Mutational analysis of a minibinder against the transcriptional regulator YhcF

The starting design was a 66-residue helical minibinder with no clearly defined position on its target, YhcF, a GntR-family DNA-binding transcriptional regulator from Actinomycetota. All structures and binding outcomes here were computed with a structure prediction model, and none was measured.

Target sequence, possibly a single domain: MLLRLDDRDTAPLHEKIAAGLRRALAAGDLGVGERLPSARELGSSLGVNMHTVLRAYAQLADEGLVSMRRGRGVTVLAAGPDRAELHHRIRALVDEARRLGIEHEELVVMIEEAR

Starting binder sequence: QEEEEEEEALEEAVRRLRGRLESRGDRRPALVVPEESRRRGRSPRSIRSRFILAVYFFEEILRSAQ

Each mutant was made from and compared with the baseline, the best design up to that point. Mutations always refer to the binder.

L31Y/Y56H/E60R underperformed the starting design in silico. It put an aromatic ring on helix 2 and, on helix 3, shrank a ring and reversed a charge. Neither design docked reliably, so no contacts could explain the difference.

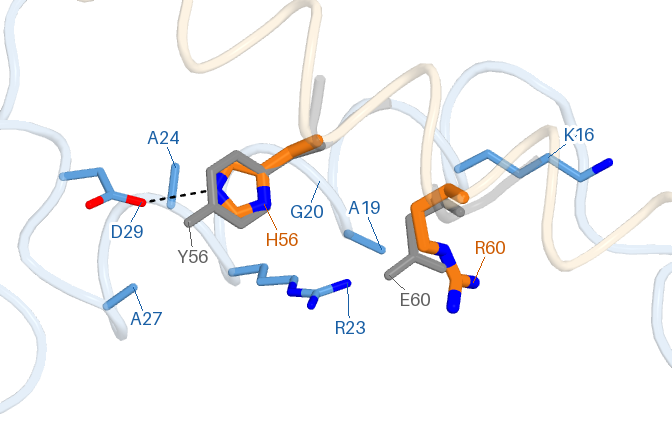
Y56H and E60R near target Lys16, Arg23 and Asp29, with old side chains in gray, new ones in orange and target residues in blue. Throughout, dashed lines are the polar contacts of just the one model drawn; the text counts only contacts that most of the models share.

R38I/R50N/R63S left predicted affinity about the same. Removing three positive charges from helices 2 and 3 did not settle the binder on the target, and the starting design remained the baseline.

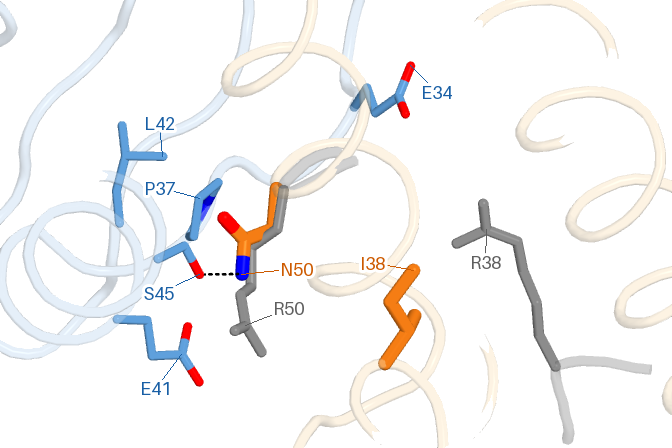
R50N and R38I, shown with target Glu34, Pro37, Glu41, Leu42 and Ser45.

D26Y/R50F was a better predicted binder and became the baseline. A defined pose emerged, with Tyr26 on helix 2 lying against target Leu3 and Leu5, and Phe50 on helix 3 against target Pro37, Glu41 and Ser45. Rings are easier to bury than charged groups, which may have helped, although the two contributions could not be separated.

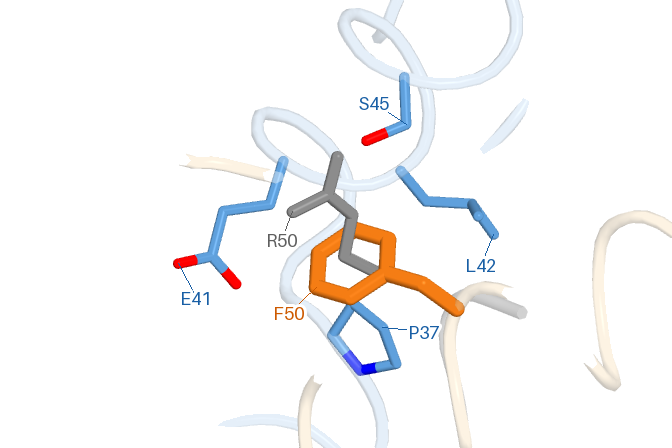
R50F beside target Pro37, Glu41, Leu42 and Ser45.

With R24E/P29I, predicted affinity decreased sharply and the pose was lost. On helix 2, Arg24 had made no lasting target contact and Pro29 had only grazed target Leu3. So little contact could not account for the loss, which may have reflected the charge reversal or a freer backbone.

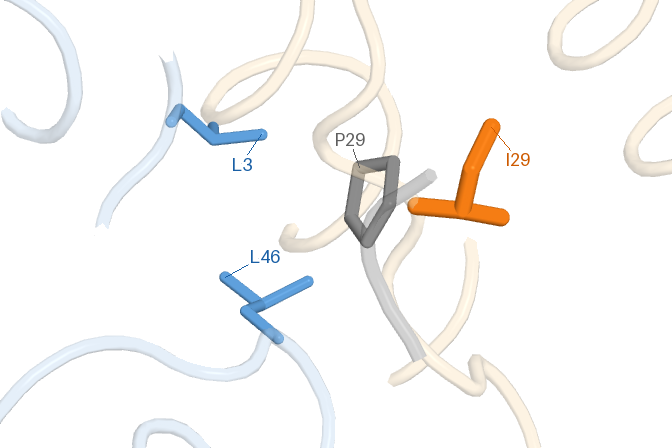
P29I overlaid on the baseline pose, with target Leu3 and Leu46.

V32L/R48Q/F58D was a much poorer predicted binder and had no reliable placement. In the baseline, the backbone of Val32 on helix 2 had hydrogen-bonded to target Ser45. On helix 3, Arg48 had formed a salt bridge with target Glu34 and a hydrogen bond to the target's Asp29 backbone, while Phe58 had rested on target Leu46. Glutamine cannot form a salt bridge and aspartate suits a leucine surface poorly, so either could have contributed.

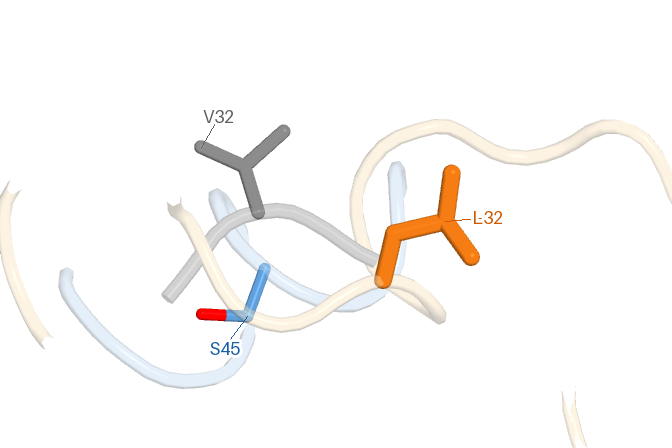
V32L overlaid on the baseline pose, with target Ser45.

R27I/F50Q/R63Q performed on a par with the baseline in silico and was not retained. Ile27 on helix 2 reached target Leu3, which Arg27 had not. Gln50 kept the packing on target Pro37 and hydrogen-bonded to Ser45, while Gln63 removed a positive charge near target Arg23. Elsewhere, binder Glu59 gained a salt bridge with that arginine, but binder Leu31 stopped packing on target Ser45. Gains and losses may have cancelled, and a ring at position 50 appeared dispensable in this combination.

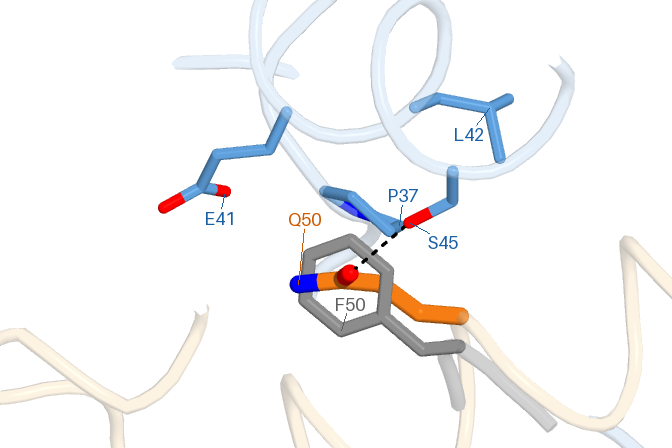
F50Q beside target Pro37, Glu41, Leu42 and Ser45.

The modelled interaction became stronger with P34V/I52V/L53I, which was carried forward. On helix 3, Val52 covered target Asp29 and Leu30 as isoleucine had, and Ile53 added target Leu30 to the existing contacts with Leu21, Pro37 and Leu42. Val34 on helix 2 gave up the proline's faint contact with target Glu41 and Ser45. The pose shifted, releasing binder Leu31 and Val32 from target Ser45 and bringing binder Arg20 near the like-charged target Arg23. Binder Arg16 and Arg42 gained salt bridges with target Asp29 and Glu41, respectively, so the benefit may have come from the overall reseating.

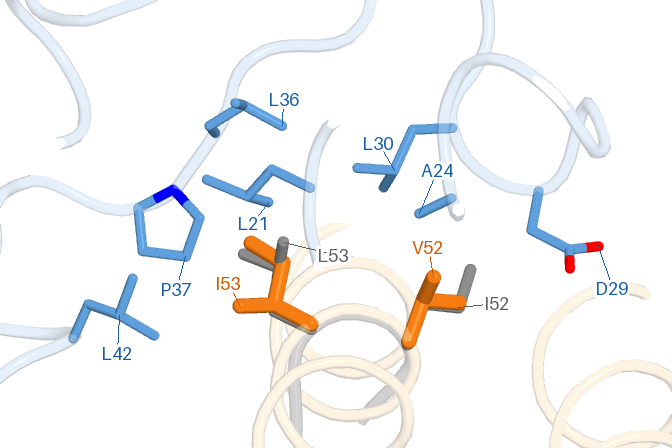
L53I and I52V among target Leu21, Asp29, Leu30, Pro37 and Leu42.

I53F/E60H underperformed by a wide margin in silico and no longer docked consistently. Ile53 had occupied the hydrophobic patch around target Leu21 and Leu42, where phenylalanine may have been too bulky. Glu60, further along helix 3, had lain against target Lys16 and Ala19 and paired with Arg23. Histidine lacks the negative charge that suited these basic surroundings.

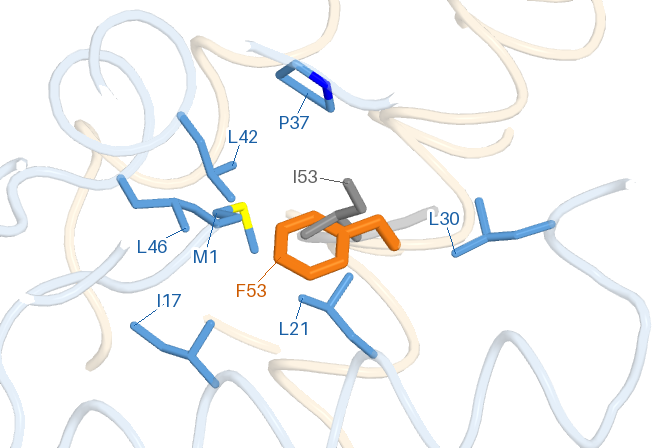
I53F with target Ile17, Leu21, Leu30, Pro37, Leu42 and Leu46.

Predicted affinity increased with S49H/E59L, making it the new baseline. Ser49 on helix 3 had only hydrogen-bonded to target Glu34. His49 kept that bond, added one to the target's Arg35 backbone, and packed against target Leu30, Glu34 and Pro37. Leu59 gave up the glutamate's salt bridge with target Arg23, but the unfavorable approach of binder Arg20 to that residue also disappeared. The histidine, able both to pack and to hydrogen-bond, was the likelier source of the gain, though it was not tested alone.

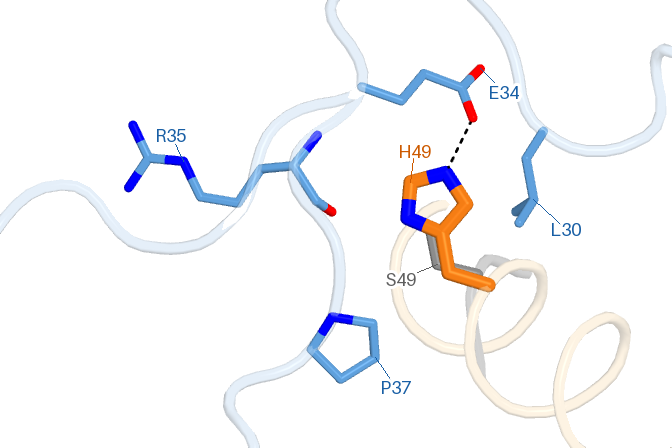
S49H beside target Leu30, Glu34, Arg35 and Pro37.

E8A/E11Q made the modelled interaction far weaker. Neither helix 1 position touched the target consistently before or after the two negative charges were removed, so the contacts offered no explanation.

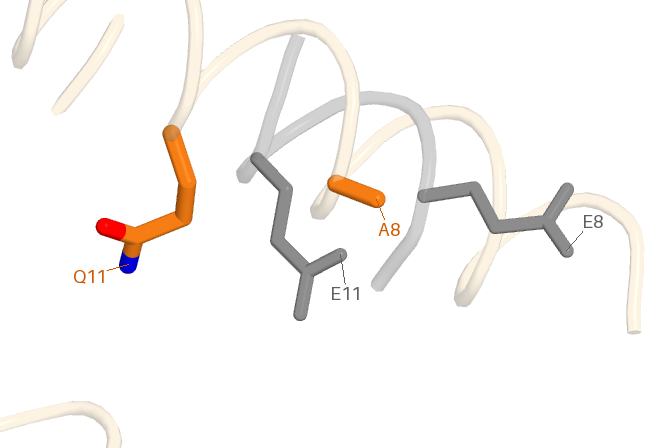
E11Q and E8A, with the baseline binder overlaid on the new pose and no target residue close enough to draw.

For A9P/E12D/S43T, predicted affinity fell steeply and the binder had no dependable pose. Ala9 and Glu12 on helix 1 and Ser43 in a loop had all lacked stable target contacts. Proline disrupts helices and aspartate favors them less than glutamate, so the damage may have been to the fold.

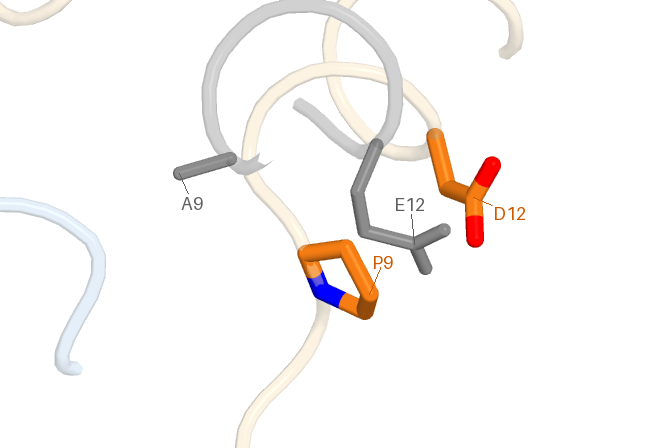
A9P and E12D overlaid on the baseline pose, with no target residue close enough to draw.

E60T/S64W was a far poorer predicted binder, with no settled placement. Threonine removed the charge that had paired Glu60 with target Arg23, and tryptophan added bulk on helix 3 where Ser64 had just brushed target Lys16. Every substitution of Glu60 had accompanied a decline, consistent with a preference for an acid there, but each came with other mutations.

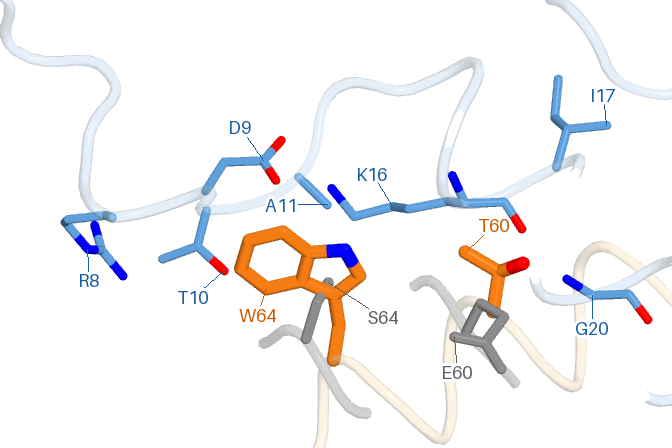
E60T and S64W overlaid on the baseline pose, with target Asp9, Thr10, Lys16, Ile17 and Gly20.

H49K/I53F greatly weakened the modelled interaction and left the pose undefined. Lysine could in principle pair with target Glu34, but it lacks the flat ring that His49 had set against target Leu30 and Pro37. Phenylalanine again replaced Ile53, strengthening the suspicion of crowding without isolating it.

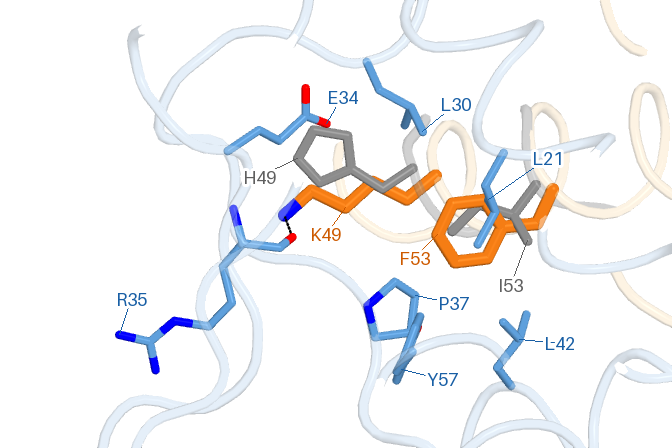
I53F and H49K with target Leu21, Leu30, Glu34, Arg35, Pro37 and Leu42.

L17M/R48S/I53V fell well short of the baseline in silico and could not be placed reliably. Leu17 on helix 1 had made only marginal contact with target Asp29. More plausibly, serine could not replace the bonds from Arg48 to target Glu34 and the Asp29 backbone, or valine underfilled the space against target Leu21, Pro37 and Leu42.

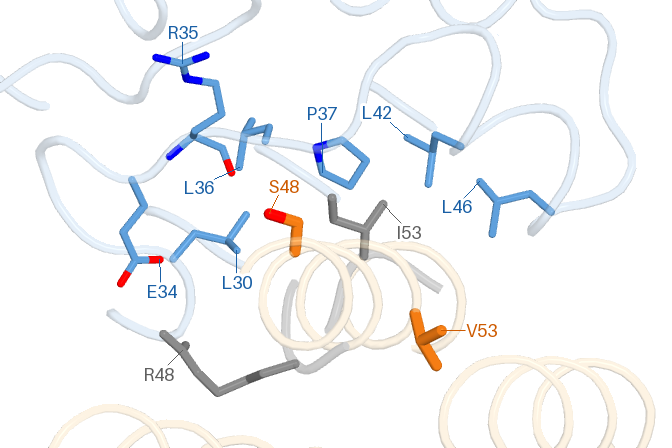
I53V and R48S overlaid on the baseline pose, with target Leu30, Glu34, Pro37 and Leu42.

E5R/P29R/V33I strongly outperformed the baseline in silico and replaced it. On helix 2, Arg29 donated a hydrogen bond to the backbone of target Leu46, where the proline had made no lasting contact. Ile33 lightly touched target Ser45 and Leu46, whereas valine had reached only Ser45. Position 5 on helix 1 remained outside the interface. The arginine's reach and polar tip may have secured this edge of the site, but these modest additions did not fully explain so large a gain.

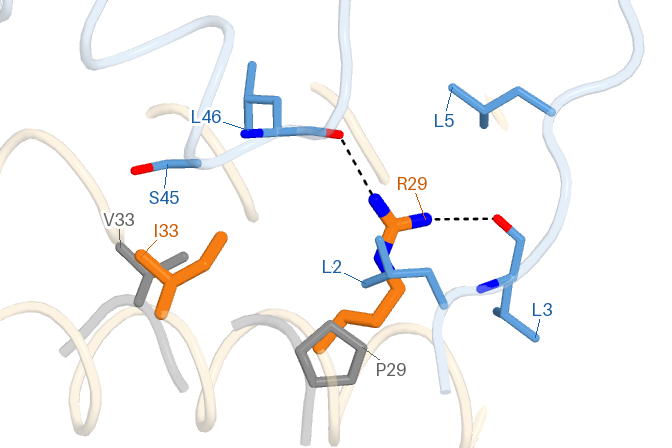
P29R and V33I near target Leu3, Leu5, Ser45 and Leu46.

Predicted affinity decreased with Y56Q/R63P, which was not retained. Tyr56 on helix 3 had covered target Gly20, Arg23, Ala24 and Asp29 and hydrogen-bonded to the aspartate. Gln56 kept the other contacts but lost Asp29. Pro63 removed the like charge near target Arg23, and binder Ile53 regained contact with target Leu30. These benefits were apparently outweighed by the loss of the tyrosine, by a proline in the helix, or by both.

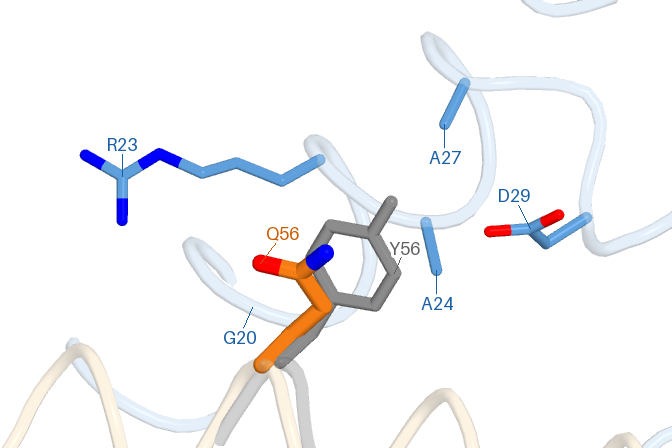
Y56Q with target Gly20, Arg23, Ala24, Ala27 and Asp29.

The best design overall carried E5R/D26Y/P29R/V33I/P34V/S49H/R50F/I52V/L53I/E59L. It was a far better predicted binder than the starting design, and its interface was modelled with confidence.

Final binder sequence: QEEEREEEALEEAVRRLRGRLESRGYRRRALVIVEESRRRGRSPRSIRHFFVIAVYFFLEILRSAQ

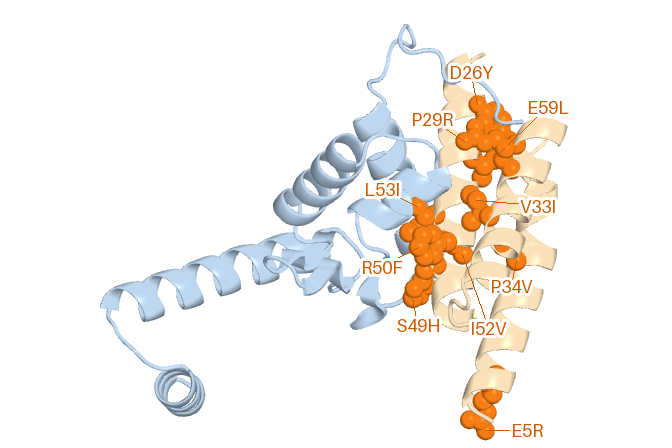
The final complex, with the target in pale blue, the binder in pale orange and side chains that differ from the start as orange spheres.

Overall, the predictions favored an interface carried by binder helix 3, with a hydrophobic center. Ile53 sat on target Leu21, Pro37 and Leu42, flanked by Val52 on target Asp29 and Leu30 and by Phe50 on target Pro37, Glu41, Leu42 and Ser45, where glutamine had also been tolerated. Binder Phe57, never mutated, covered target Leu13, Lys16, Ile17, Leu46 and Val48. Around this center, the models favored rings that also hydrogen-bond: His49 at target Glu34 and Arg35, and Tyr56 at target Asp29. They also favored complementary charges, with binder Arg16 facing target Asp29, Arg48 facing Glu34 and Glu60 facing Arg23, while binder Arg29 reached the target's Leu46 backbone. Binder Arg63 near target Arg23 remained an unresolved mismatch.

Because mutations were tested in groups, what to avoid is also an inference. The predictions disfavored removing the charge at binder position 48 or 60, replacing the ring at 49 or 56, using a larger or smaller side chain at 53, and introducing proline into helices. Neutralizing Glu8 and Glu11 together was also disfavored, even though neither was part of the modelled interface.